Designing a minibinder for a NifU C-terminal domain

The binder covers a helical surface on a bacterial NIF system FeS cluster assembly NifU C-terminal domain-containing protein. Leucines, an isoleucine, a phenylalanine and a glycine lie there among charged and polar side chains.

Target sequence: MEEQSEQVQEVLSKLRPFLLRDGGDVELVDVEDGIVRLRLMGACGNCPSSTITLKAGIERALMAEVPGVTEIEQVF

Starting minibinder, 82 residues: NPNLFFNMSEEDAEEIADRAVELFLESDSKEEGFERLLDFFTEVFGSPVAALAFVLIFRRNPDNPREAREDVKEAARELARQ

Predicted structure:
Amino acid sequence: MEEQSEQVQEVLSKLRPFLLRDGGDVELVDVEDGIVRLRLMGACGNCPSSTITLKAGIERALMAEVPGVTEIEQVF
Amino acid sequence: NPNLFFNMSEEDAEEIADRAVELFLESDSKEEGFERLLDFFTEVFGSPVAALAFVLIFRRNPDNPREAREDVKEAARELARQ
């Protein structure tokens, strides 16, 4: 639903300034069946251990703010 | 208790920062440390968005978590002012 996708974009917009400061960024790929597909870019996508924690943090933020989100998937 | 962020004292911000540094230093790995911080800051601030922002402060210099202490204090006071 386009409204859910807009809600996801709003949450990501709140996080992007912090990601940009870390030398990274995030792009929404799509939202389908409660699954949000994201692309982590730059430094955020290059270190596996820090990517795992970043993914978990983004997932918690989206699940808390956007009704119907159940998980996120990283797209490469 | 600390759920009223607009009245956060210097002492409250210092306690939050000290506790966060302790949690990170006690962890067996950086990954575990970041997970503990995410949980801690989510509980303290009641917002997963804010919590992630605070975790990112530690992420900038994970080999020297004590250096994040002052930045965490300032961020907590700034959040309380908004």

Binder helix 2 meets target T53, G57 and R60, while helix 3 spans target residues from K14 to D22 and from S50 to E65. All structures and binding outcomes here are computed predictions, and none comes from an experiment. Each variant is compared with the parent sequence, the best design up to that point.

Problem: What does D39→R in binder helix 2 do?

Solution: Computed binding goes down. D39 forms a salt bridge with target R60, whereas the arginine variant cannot be placed reliably on the target. Repulsion between the positive side chains is a likely cause, and D39 stays.

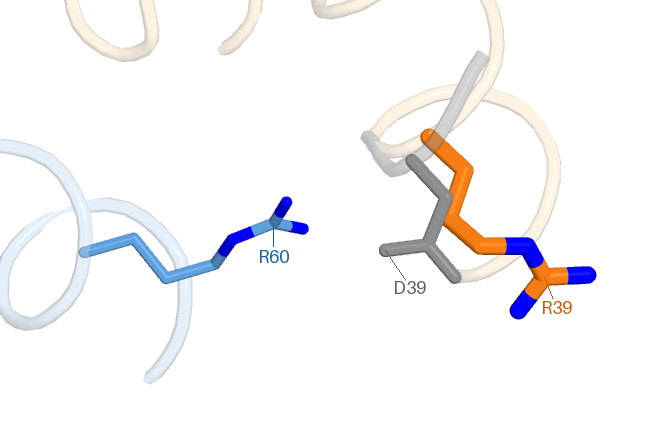
Binder edit D39→R beside target R60, with the old side chain in gray, the new one in orange and the target in blue. Only one of the repeated predictions is pictured each time, with dashes for its possible hydrogen bonds; the text goes by what most predictions agree on, which may be fewer bonds.

Problem: How does the binder fare with D39→P together with V49→L in helix 3?

Solution: Predicted binding is about the same, and neither edit is kept. Proline gives up the salt bridge, while leucine still touches target A61 and E65 and trades K14 for L15. The bridge therefore seems dispensable, unless the leucine makes up for its loss.

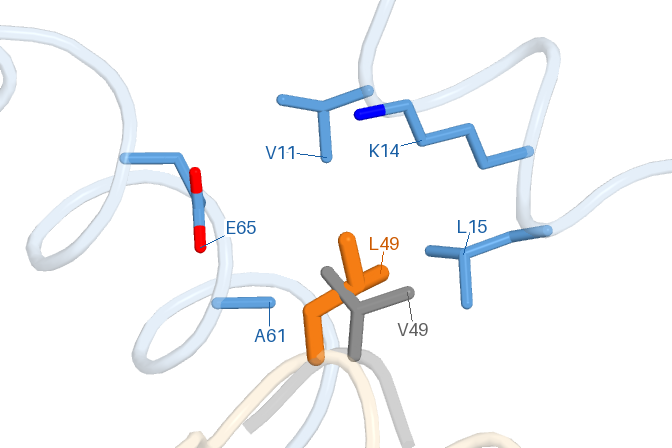
Binder edit V49→L among target V11, K14, L15, A61 and E65.

Problem: What follows from pairing L52→D with R59→V in binder helix 3?

Solution: This is a poorer predicted binder, so the parent sequence stands. Binder L52 nestles among target L15, L54, G57 and I58, and binder R59 makes a salt bridge to target D22 and a hydrogen bond to S50. The variant has no dependable bound arrangement. Burying a charge among nonpolar groups is probably costly, but either edit could be responsible.

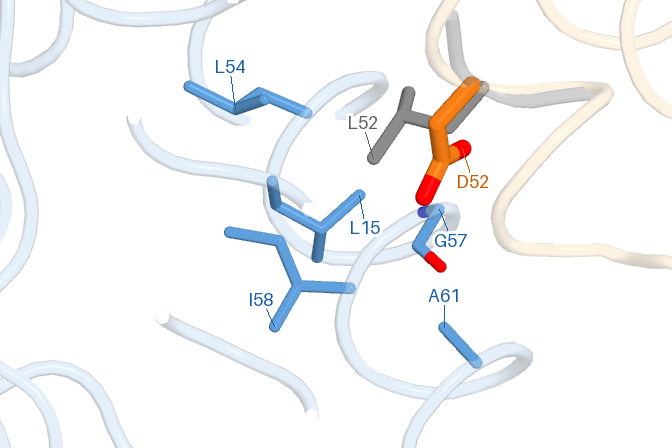
Binder edit L52→D, laid onto the parent sequence's pose, with target L15, L54, G57, I58 and A61.

Problem: Does P48→A in binder helix 3 change anything?

Solution: The modelled interaction holds roughly level, and P48 stays. Proline rests against target R60, A61 and A64. Alanine no longer reaches A64, which suggests that this contact contributes little.

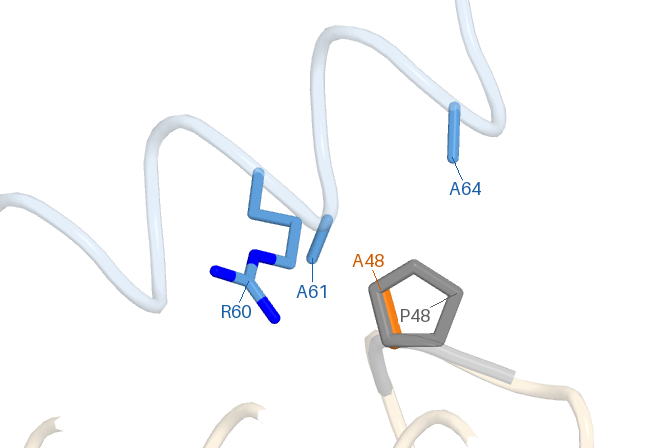
Binder edit P48→A next to target R60, A61 and A64.

Problem: What about L38→Q in binder helix 2?

Solution: Computed binding hardly moves, and the edit is left behind. Leucine lies against target G57 and R60, while glutamine retains only R60. Elsewhere, binder P48 and L52 lose some packing, but binder E31 reaches target T53 and binder R60 pairs with target D22. These shifts may offset one another.

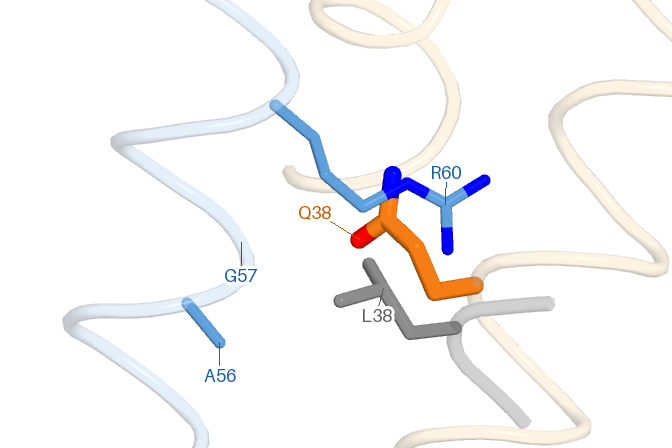
Binder edit L38→Q with target A56, G57 and R60.

Problem: What happens when the binder takes both L52→T and R59→N?

Solution: The variant is a comparable predicted binder and is not adopted. Threonine still touches target L15 and G57 and adds a hydrogen bond to the G57 backbone. Asparagine keeps the hydrogen bond to target S50, and binder R60 takes over the salt bridge to target D22. Small, neutral polar residues appear tolerable here, perhaps because of this compensation.

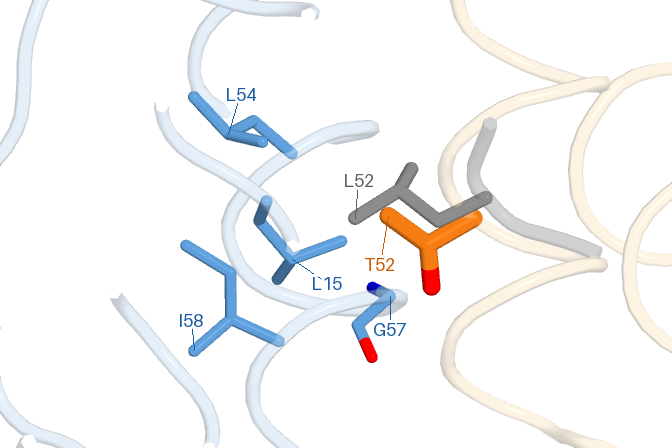
Binder edit L52→T among target L15, L54, G57 and I58.

Problem: How does L56→Y in binder helix 3 turn out?

Solution: The modelled interaction gets weaker, and L56 is retained. Leucine makes nonpolar contact with target F18 and L19. With tyrosine the binder's placement becomes uncertain, possibly because the larger ring and its hydroxyl fit this spot badly.

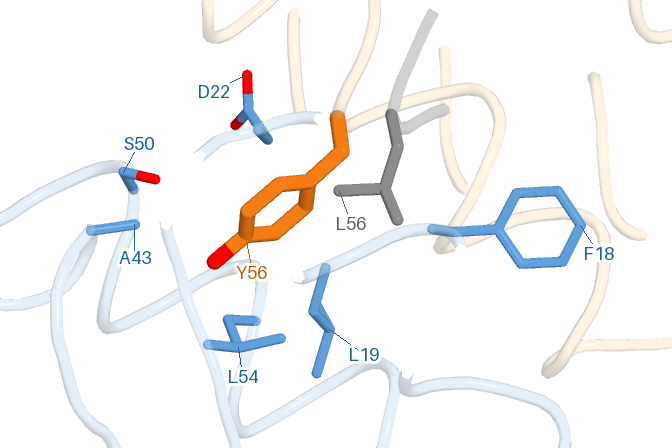
Binder edit L56→Y with target residues including F18, L19, D22 and L54.

Problem: What is the effect of binder edit L52→Y alone?

Solution: Computed binding falls, so the edit is dropped. Leucine's fit against target L15, L54, G57 and I58 gives way to a complex that cannot be modelled with confidence. Since the threonine variant is tolerated, excess bulk is a plausible explanation.

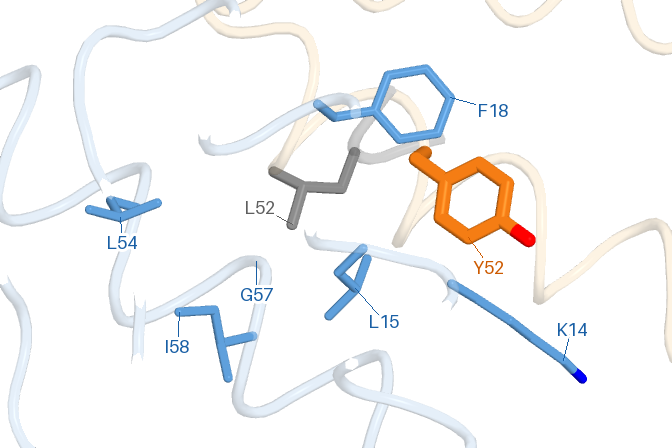
Binder edit L52→Y with target K14, L15, F18, L54, G57 and I58.

Problem: Where does A53→S in binder helix 3 lead?

Solution: Predicted binding is essentially unchanged, and the parent sequence keeps alanine. Both side chains touch target F18, and the added hydroxyl finds no steady hydrogen-bond partner on the target.

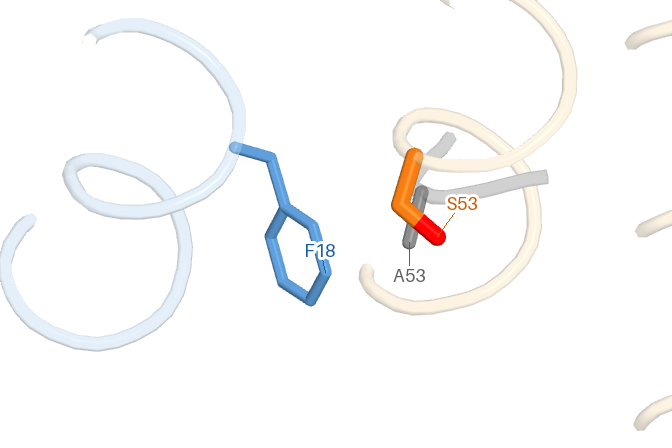
Binder edit A53→S beside target F18.

Problem: What does R60→A in binder helix 3 do?

Solution: Computed binding goes up, and this variant becomes the parent sequence. The arginine sits close to target R21, another positive charge. Alanine instead lies against R21, and its backbone hydrogen-bonds to target D22. Binder D71 also gains a salt bridge with target R21, and binder L56 reaches target D22. Removing the repulsion probably lets this edge of the interface settle.

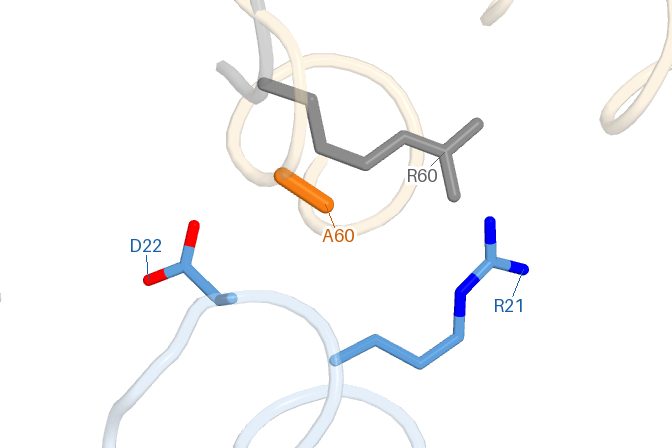
Binder edit R60→A near target R21 and D22.

Problem: How do K73→V and A75→H in binder helix 4 fare together?

Solution: They make a better predicted binder, and both are carried forward. Position 73 has no lasting contact with the target before or after. Histidine at 75 reaches target F18, which alanine does not, while binder L56 loses its touch on target D22. Ring-against-ring packing may explain the gain, though neither edit is tested alone.

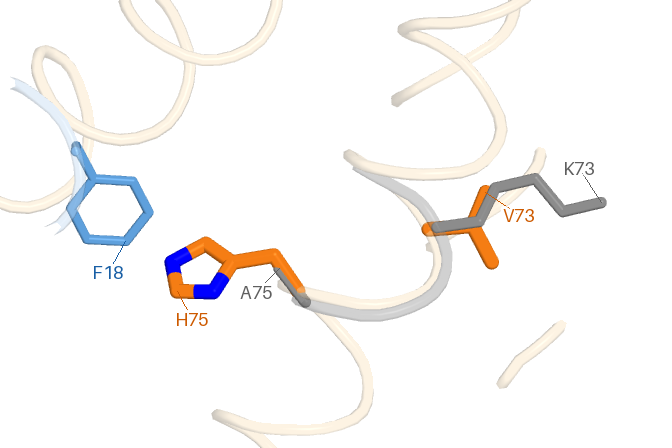
Binder edits A75→H and K73→V, shown with target F18.

Problem: What comes of combining F34→Y in binder helix 2 with L56→V?

Solution: The modelled interaction gets much weaker, and both edits are discarded. In the parent sequence, F34 rests on target S50 and T53, and L56 on target F18 and L19. The variant finds no well-defined position. Valine may be too short, or the tyrosine hydroxyl hard to accommodate, but their effects cannot be separated.

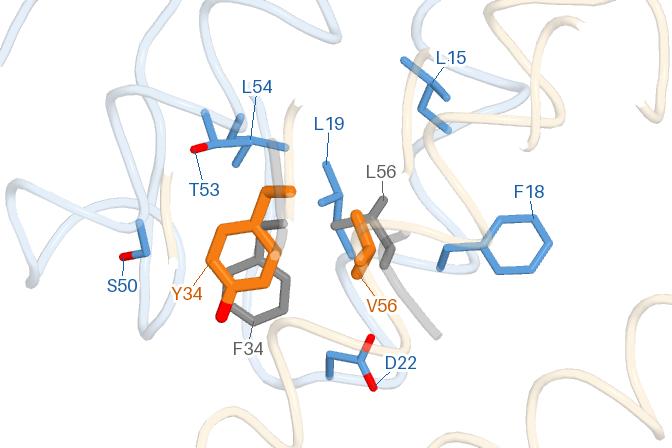
Binder edits L56→V and F34→Y with target residues including F18, L19, S50 and T53.

Problem: How does the binder respond to A60→Y?

Solution: It becomes a poorer predicted binder, so alanine stays. In the current parent sequence, A60 only grazes target R21 and D22. Tyrosine leans on R21 and makes a hydrogen bond from its backbone to D22, so the contacts alone do not explain the loss.

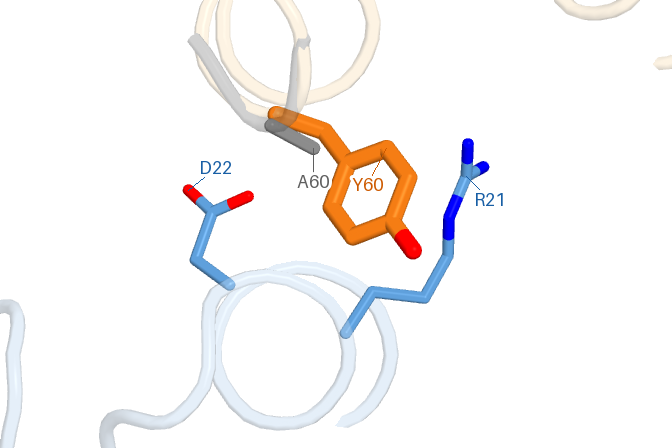
Binder edit A60→Y beside target R21 and D22.

Problem: And A60→L at the same binder position?

Solution: Computed binding goes down sharply, and the edit is rejected. Leucine presses against target R21 and D22, which alanine merely brushes. Taken with arginine and tyrosine, this suggests that large side chains suit the site poorly. Leucine may also screen these charged groups from water without offering a polar partner.

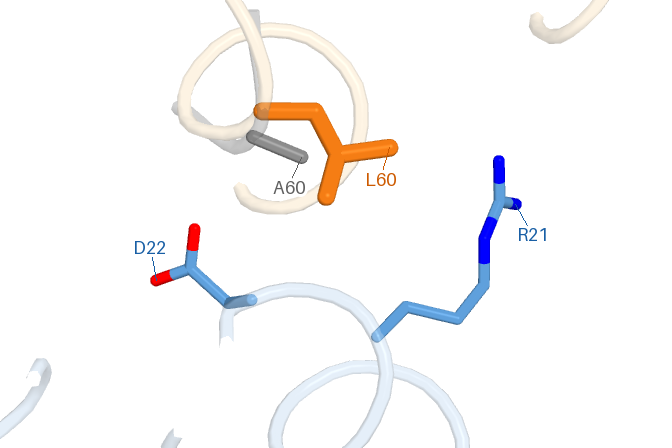
Binder edit A60→L beside target R21 and D22.

Problem: What happens with A53→Q in binder helix 3?

Solution: The modelled interaction gets much stronger, making this the parent sequence. Glutamine preserves alanine's contact with target F18 and adds a hydrogen bond to the backbone of target K14. Binder A60 also settles against target R21. Glutamine seems to have the length to reach a partner that serine cannot.

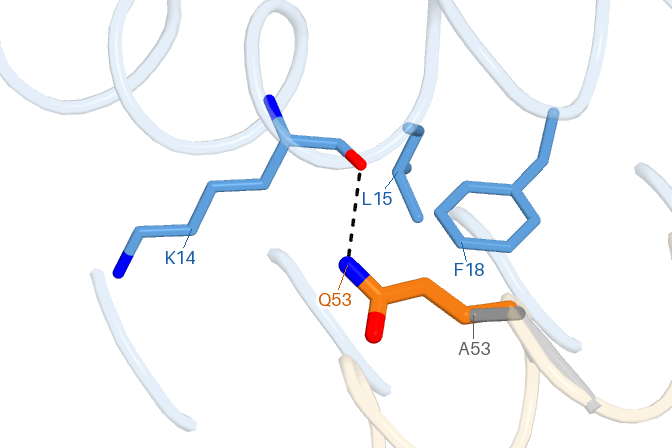
Binder edit A53→Q with target K14, L15 and F18.

Problem: What does binder edit Q53→R bring?

Solution: The result is a far poorer predicted binder, and Q53 remains. Arginine keeps both the hydrogen bond to the target K14 backbone and the contact with F18, and it also lies against K14. That bond is evidently not enough by itself, and placing a positive charge beside the lysine may be the cost.

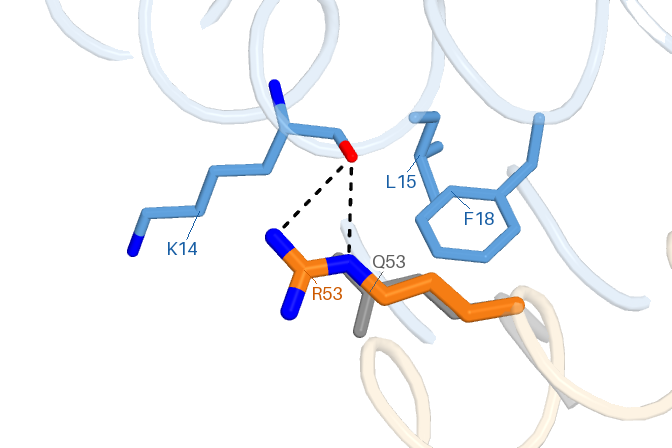
Binder edit Q53→R with target K14, L15 and F18.

The best design overall carries A53→Q, R60→A, K73→V and A75→H. It is a far better predicted binder than the starting design, and its interface is modelled with confidence.

Final sequence: NPNLFFNMSEEDAEEIADRAVELFLESDSKEEGFERLLDFFTEVFGSPVAALQFVLIFRANPDNPREAREDVVEHARELARQ

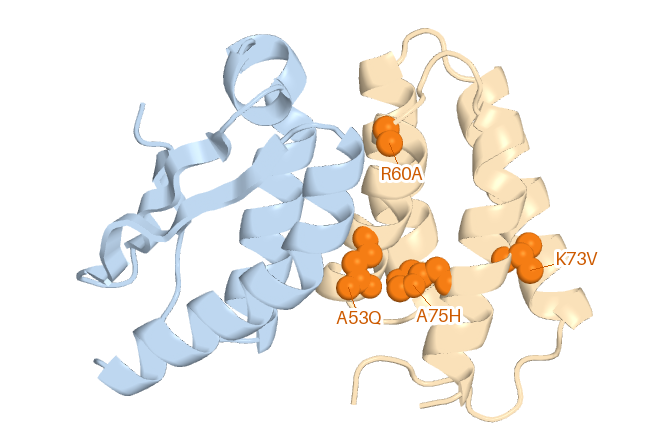
The whole final complex, with the target in pale blue, the binder in pale orange and the side chains that differ from the start as orange spheres.

Against this target, the predictions favor a helix with a nonpolar center: binder L52 against target L15, G57 and I58, and binder L56 against target F18 and L19. Binder Q53, I57 and H75 also gather around target F18. The clearest preferences are for a neutral glutamine at binder position 53, long enough to hydrogen-bond to the target K14 backbone, and a small alanine at position 60 beside target R21. Salt bridges from binder D39 to target R60 and from binder R59 to target D22 remain, although variants lacking either can hold level, as can those with modest edits at binder positions 38, 48 and 49.

The predictions disfavor arginine at binder positions 39, 53 and 60, each near a positive target residue, as well as tyrosine at 52 or 56 and bulk at 60. Aspartate at 52, valine at 56 or 59 and tyrosine at 34 also call for caution, though that evidence comes only from paired edits.